Editing a minibinder against an LPS-assembly lipoprotein

The target is an LPS-assembly lipoprotein from Pacificibacter, possibly one domain of it.

Target sequence: MITAVALAGCGFQPAYGPTSAASQLRGAVQIDAPQDRNAYTVARRLEDIFARPQDPQYSLKFSVQTDDESVGITPDQEITRYHITGTATYTLADVTTGRILASGTAQSFTAYSATGSTVSSVTATRDATTRLMNILADQIATDASSKFAASE

Starting binder: NEATEAEREEAVKEVREVARKYEGKMTREEFLEVARAFLLPEYGEPGREDILALAREFGYSVEEARAYLAAQ

This is the structural model for those sequences.
């Protein structure tokens, strides 16, 4: 593999090469300030993936929404199963020009079981939501990196 | 740091939302256990101070809340 050939417009991107989309975004993305705990979880995960920027060239804005109204009931059993669905939207833009380089929607869910006390239910819901936010962050990072590579 | 403090403030809002959702359905001890689970493992002493402030906000004895947290 010749990296110089790949830079000249070859159609593949080495996963670990210095010219990959992930490598070009690392340390270059400023993540928009989160407005709630779910957004903080997503932003923290995205910073783990992209690293903190020193001199950001790109801006990533996102929003997340959850549907935490989940019920799994059978006629024969207590409610023991819960689902949380999450949707995130994002845009990746060039800081200097304002041009949108990537945008998209991520969607996923988590399922969990909780029984007994209110405390058990509340903490299980919070843990499942945190797991869901990390899943959405990973999907955002993958989608943004893929579309960024296509835009170059 | 500023990000951690902002995250803690959001966790405080989450506890407040739980307390409102379960108003009249949750004991003082259950409230304190939720607040502890949301705030102490991640935020330590600042989280402990938030729990005491939340107890005051919801009309619980701060002294009983302090004793509960010390026993944990």
């Amino acid at each position: 593999m010749i990296t110089a050939v790949a830079l000249a417009g070859c159609g593949f991107q080495p996963a670990y090469g210095p010219t990959s989309a992930a490598s070009q975004l690392r340390g270059a993305v400023q993540i928009d300030a989160p407005q709630d705990r779910n957004a903080y979880t997503v932003a923290r995960r995205l910073e783990d993936i992209f690293a903190r920027p020193q001199d950001p060239q790109y801006s990533l804005k996102f929003s997340v929404q959850t549907d935490d109204e989940s019920v799994g009931i059978t006629p024969d059993q207590e409610i023991t199963r819960y689902h949380i669905t999450g949707t995130a939207t994002y845009t990746l833009a060039d800081v200097t020009t304002g041009r949108i380089l990537a945008s998209g929607t991520a969607q996923s869910f988590t399922a969990y079981s909780a029984t007994g006390s209110t405390v058990s239910s509340v903490t299980a819901t919070r843990d499942a939501t945190t797991r869901l936010m990390n899943i959405l962050a990973d999907q955002i990072a993958t989608d943004a990196s893929s579309k960024f590579a296509a835009s170059e | 740091n500023e990000a951690t403090e902002a995250e803690r403030e959001e966790a405080v809002k989450e506890v407040r939302e739980v307390a409102r959702k379960y108003e009249g359905k949750m004991t003082r001890e259950e409230f304190l256990e939720v607040a502890r689970a949301f705030l102490l493992p991640e935020y330590g002493e600042p989280g402990r101070e938030d729990i005491l402030a939340l107890a005051r906000e919801f009309g619980y004895s701060v002294e009983e809340a302090r004793a509960y947290l010390a026993a944990q």

All structures and binding changes described here come from a computer's prediction of each variant's interface, not from measurement.

Step 1. The edit Y22->L replaces an aromatic residue in the binder's first helix that rests against target T118 and V122. Predicted binding is reduced. The variant cannot be placed reliably, but leucine may be too short to cover this patch. The starting design remains the current lead.

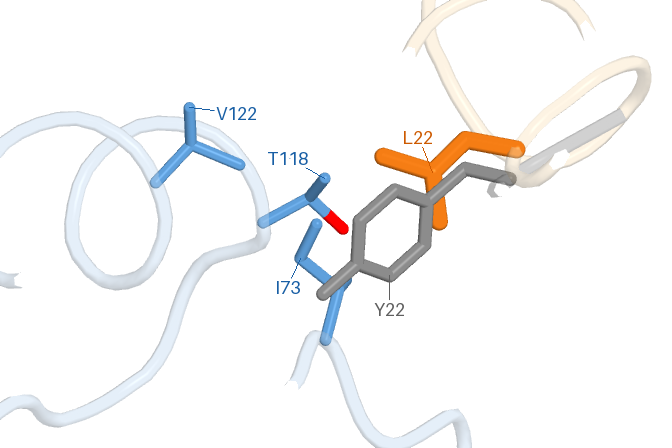
Y22->L near target T118 and V122, with the old side chain gray, the new one orange and target residues blue. Throughout, dashed lines are the polar contacts of just the one model drawn; the text counts only contacts that most of the models share.

Step 2. The binder receives E10->D, E14->Q and Y43->E. Its E10 lies against target D36, R37 and Y40, E14 forms salt bridges with target R37 and R126, and the loop residue Y43 grazes R37. The calculation disfavors the combination and yields no dependable pose. Neutralizing E14 beside two arginines is one possible cost.

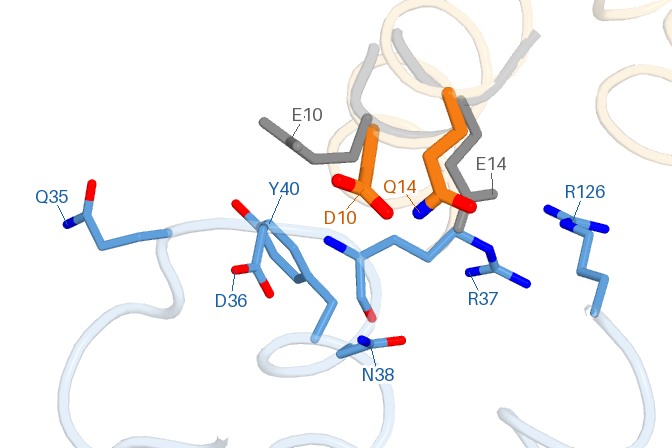
E10->D and E14->Q with target D36, R37, Y40 and R126.

Step 3. E7->D shortens a first-helix residue that touches target Y40 and pairs with R44, while E30->Q neutralizes a second-helix residue beside target V119. Predicted affinity decreases. With the binding geometry uncertain, it is unclear why such conservative edits matter.

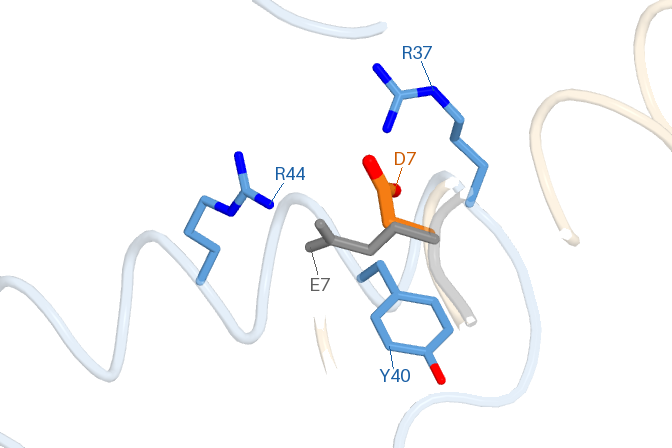
E7->D with target R37, Y40 and R44.

Step 4. E7->F is combined with E42->Q, in a binder loop. Both original glutamates pair with target R44, and E42 also reaches R37. The pair is predicted to diminish binding. No trustworthy complex emerges, although removing both acids could leave R44 without a countercharge.

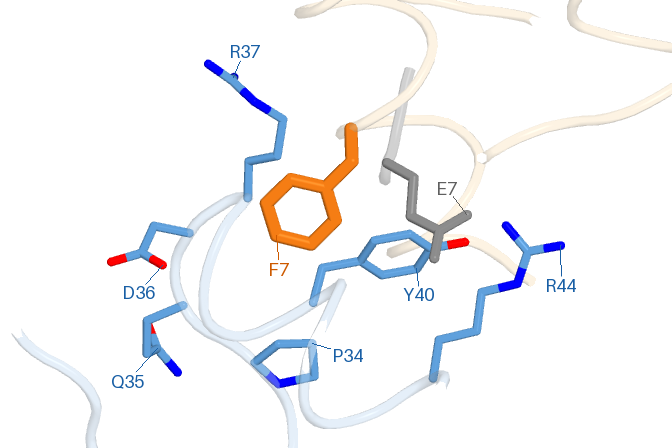
E7->F with target R37, Y40 and R44.

Step 5. The edits are A3->E, E10->Y and E33->Y. Binder A3, in the opening loop, brushes target Y40; E10 meets target D36, R37 and Y40; and E33, in the second helix, contacts target V119. Predicted binding is reduced. The placement is unresolved, so no single edit can be blamed.

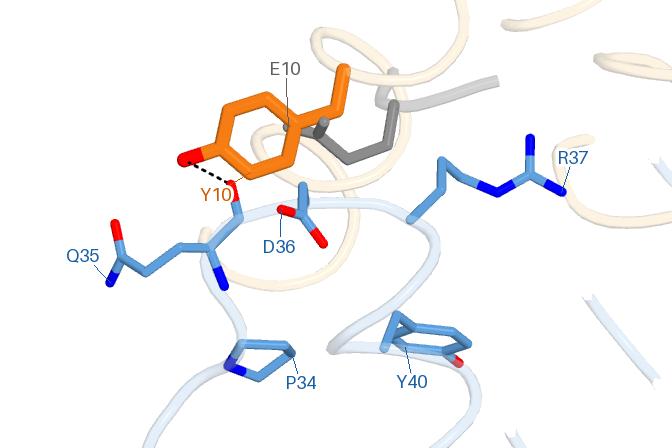
E10->Y with target P34, D36, R37 and Y40.

Step 6. A6->W and A11->Y enlarge two alanines of the binder's first helix, one against target Y40 and the other just reaching R126. This variant is disfavored by the calculation. Its contacts cannot be established, but two large rings might crowd the helix away from the target.

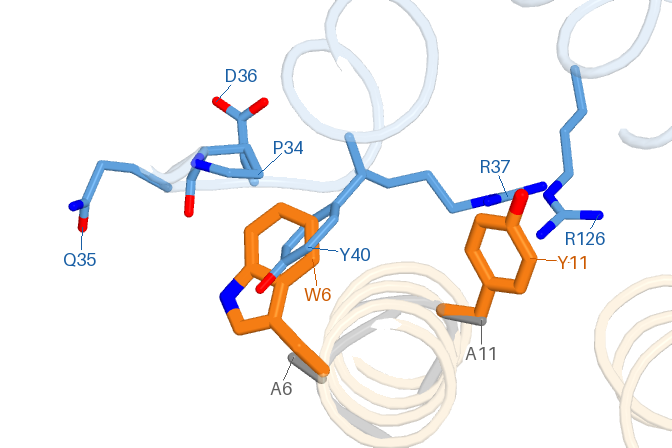
A6->W and A11->Y with target R37, Y40 and R126.

Step 7. Y22->N alters the binder's contact with target T118 and V122, and V34->W alters a second-helix contact with target V119 and V122. Predicted affinity falls, and the pose is indeterminate. Asparagine offers little nonpolar surface to these valines, while tryptophan may be too bulky for the space.

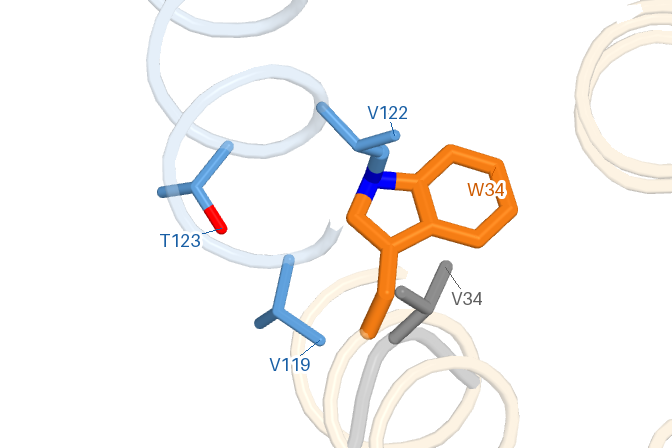
V34->W with target V119, V122 and T123.

Step 8. The binder's second helix takes E30->G, beside target V119, and F38->R, where the ring lies on target V122 and R126. The edits are predicted to diminish binding. Without a reliable structure the cause is conjectural: glycine can loosen a helix, and the new arginine could repel R126. The starting design is still the current lead.

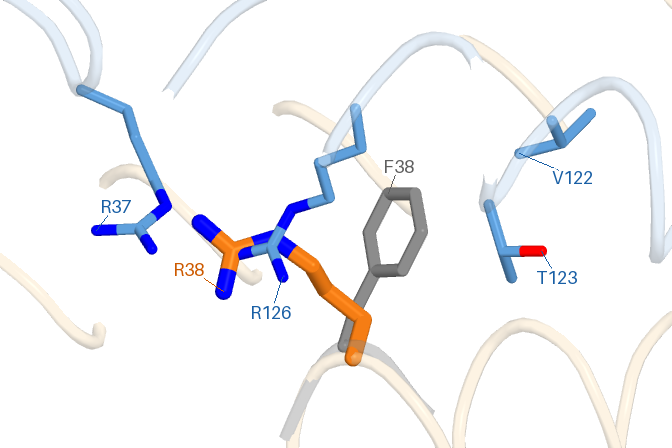
F38->R with target R37, V122 and R126.

Step 9. A3->W changes the binder loop residue that only brushes target Y40. Predicted binding is improved. The tryptophan spreads over target P34, Y40, A43 and E47, although binder E10 loses contact with Y40. The indole ring probably covers a largely nonpolar surface beyond alanine's reach, and as the only edit it accounts for the gain. This variant becomes the current lead.

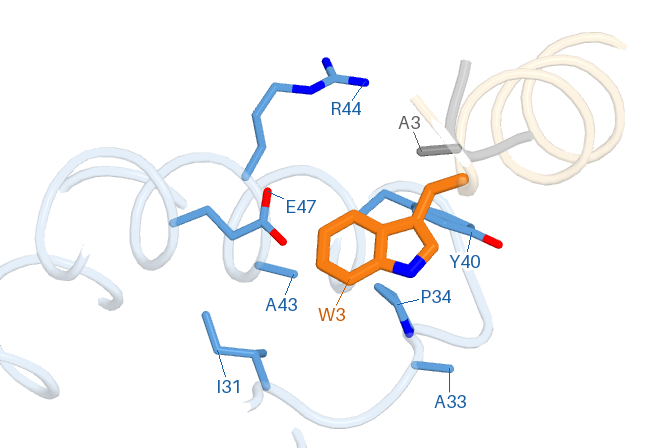
A3->W with target P34, Y40, A43 and E47.

Step 10. E14->Q removes the binder charge paired with target R37 and R126, and Y22->W enlarges the ring on target T118 and V122. Predicted affinity decreases sharply, with no credible placement. Both lost charge pairing and a poorly fitting ring are plausible. Leucine, asparagine and tryptophan at binder position 22 have all accompanied losses, though only leucine was tested alone.

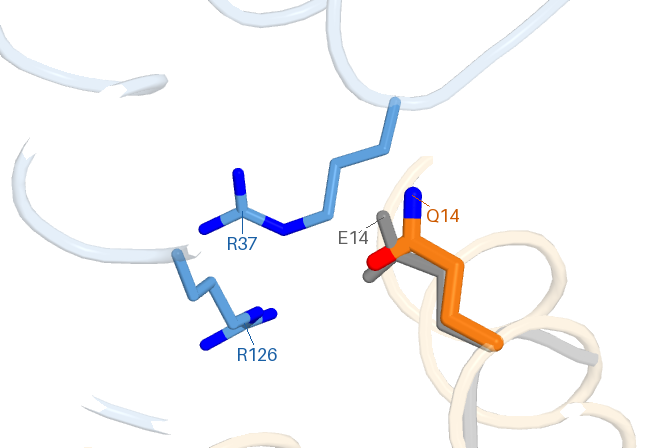
E14->Q with target R37 and R126.

Step 11. The edits are N1->H, V34->A and E42->D. In the current lead, N1 lightly touches target E47 and R52, V34 rests on target V119, and E42 pairs with target R44. The calculation strongly disfavors this set. The complex is poorly defined, but the shorter side chains at 34 and 42 may fall short of their partners.

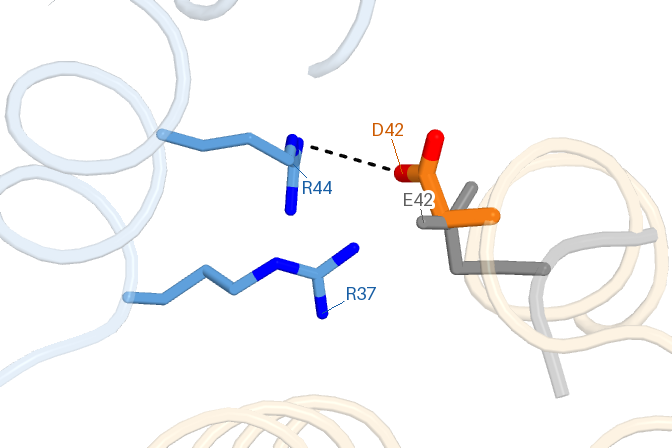
E42->D with target R37 and R44.

Step 12. A11->E places an acid where the binder skims target R37 and R126, and E30->I puts a hydrophobic residue beside target V119. Predicted binding is reduced. Both edits look chemically complementary, and the uncertain pose leaves the loss unexplained.

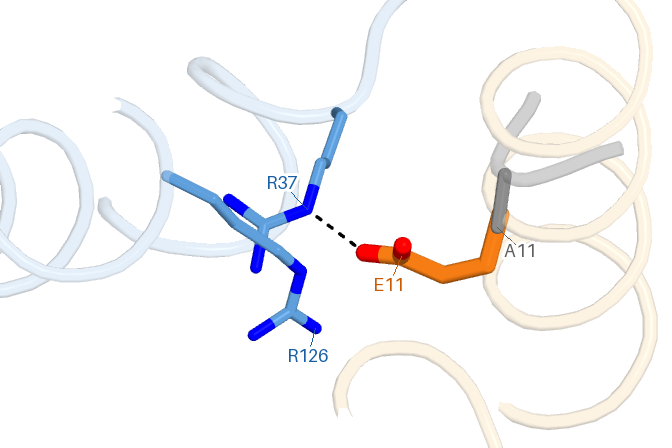
A11->E with target R37 and R126.

Step 13. E2->R changes a binder loop residue with no steady target contact, and A11->D changes the alanine near target R37 and R126. Together they are predicted to boost binding. Binder D11 forms salt bridges with both arginines, while R2 pairs with target E47 despite lying against the like-charged R52. Binder N1 also gains contact with target R44, and E10 with target R37 and Y40. Better charge matching is the likely reason, though the two contributions cannot be separated. Aspartate may fit position 11 better than glutamate, but the two had different companion edits. The current lead now carries R2, W3 and D11.

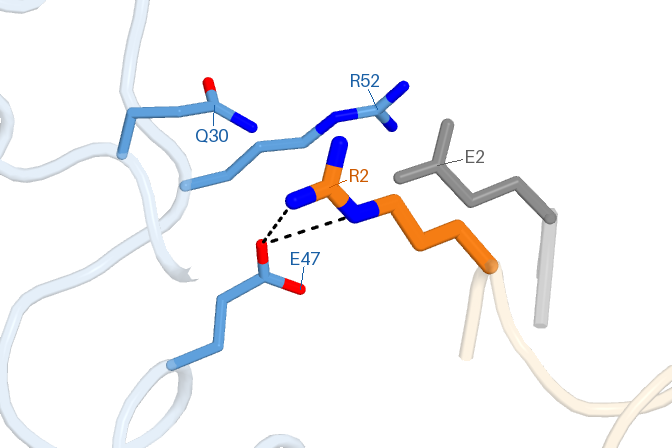
E2->R with target Q30, E47 and R52.

Step 14. W3->Q, E7->K and F38->W are made together. Binder W3 covers target P34, Y40, A43, R44 and E47; E7 touches target Y40 and pairs with R44; and F38 lies on target V122 and R126. Predicted affinity drops steeply, and no pose is well supported. Losing the broad ring at position 3 and bringing lysine near R44 could both contribute.

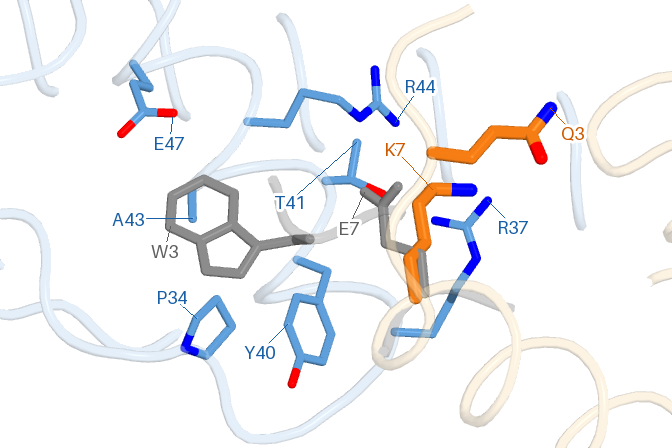
W3->Q and E7->K with target P34, Y40, R44 and E47.

Step 15. F38->Y adds a hydroxyl to the binder ring against target V122 and R126. Predicted binding is greatly reduced. The variant has no dependable placement, so contacts cannot explain why so small an edit costs so much in this sequence. The current lead stays as it is.

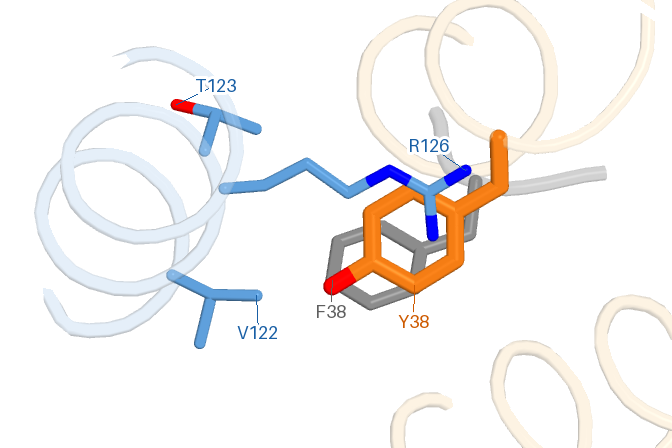
F38->Y with target V122, T123 and R126.

Step 16. The edits are E7->G, E10->F and F38->Y. Binder E7 touches target Y40 and pairs with R44, E10 meets target D36, R37 and Y40, and F38 rests on target V122 and R126. The calculation strongly favors this combination. F10 extends across target P34, Q35, D36, R37 and Y40, whereas G7 gives up the salt bridge and only grazes Y40. Y38 keeps the old ring's contacts and adds a hydrogen bond to R126 involving the backbone. Binder N1 and E42 gain hydrogen bonds to target Y40, and W3 reaches target A33. Meanwhile binder A6 leaves Y40 and E14 loses its salt bridge with R126.

Glycine may make room for the phenylalanine to settle on the target loop, which might also explain why tyrosine at 10 brought no gain in step 5, where E7 was present. Since F38->Y alone was strongly disfavored, its effect evidently depends on the other edits, and none can take sole credit. All three enter the current lead.

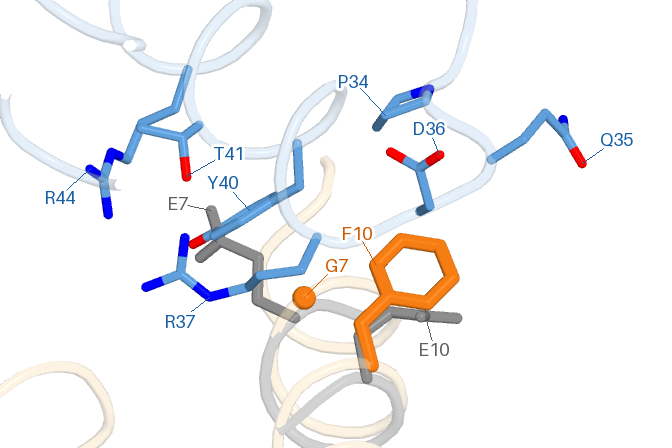
E10->F and E7->G with target P34, Q35, D36, R37 and Y40.

Step 17. W3->F shrinks the binder ring covering target I31, A33, P34, Y40, A43, R44 and E47, and G7->D adds a side chain where glycine grazes Y40. Predicted affinity decreases greatly. Binder D7 touches Y40 and forms salt bridges with target R37 and R44, but F3 misses A33 and F10 loses P34 and Q35. Binder N1 trades its hydrogen bond to Y40 for bonds to target D48 and the R44 backbone, and touches E47. The new polar contacts apparently fail to offset reduced aromatic coverage, perhaps because D7 displaces F10. The current lead is retained.

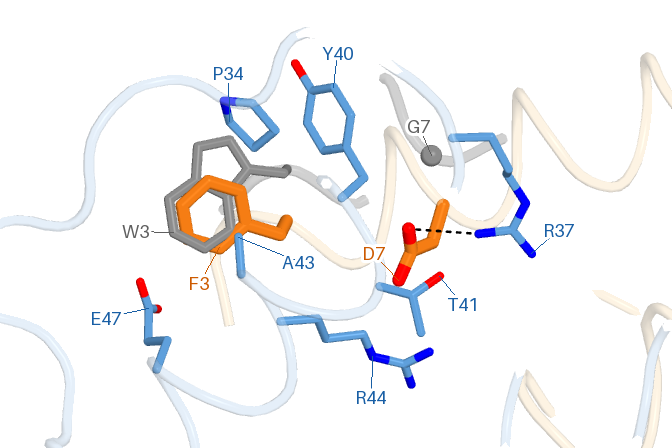
W3->F and G7->D with target P34, R37, Y40 and R44.

The best design is that of step 16, carrying E2->R, A3->W, E7->G, E10->F, A11->D and F38->Y. Its modelled interface is confident, and its predicted binding is much improved over the start.

Final binder: NRWTEAGREFDVKEVREVARKYEGKMTREEFLEVARAYLLPEYGEPGREDILALAREFGYSVEEARAYLAAQ

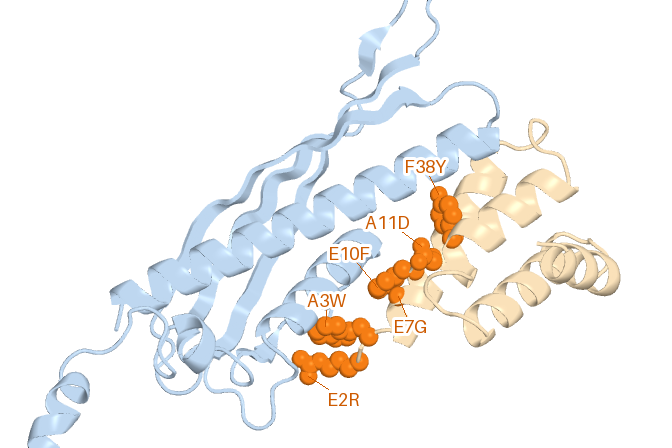
The final complex, with the target pale blue, the binder pale orange and side chains differing from the start as orange spheres.

The predictions favor a binder that lays aromatic rings around target Y40 and the neighboring P34 loop. Tryptophan at binder position 3 has the most direct support, while phenylalanine at 10 is favored in combination with glycine at 7 and tyrosine at 38. Acids at binder 11 and 42 match target R37, R126 and R44, and arginine at 2 sits against target E47. On the target helix bearing T118, V119 and V122, the preferred design keeps binder V18, Y22 and V34 as packing residues, with E30 and E33 alongside and the ring at 38 spanning V122 and R126.

The calculations argue against replacing Y22, shrinking W3, making Y38 in isolation or putting positive charge beside the target's arginines. They also caution against neutralizing binder E14 or E42, although that evidence comes from combined edits. An added salt bridge is not favored when it comes with a loss of aromatic packing.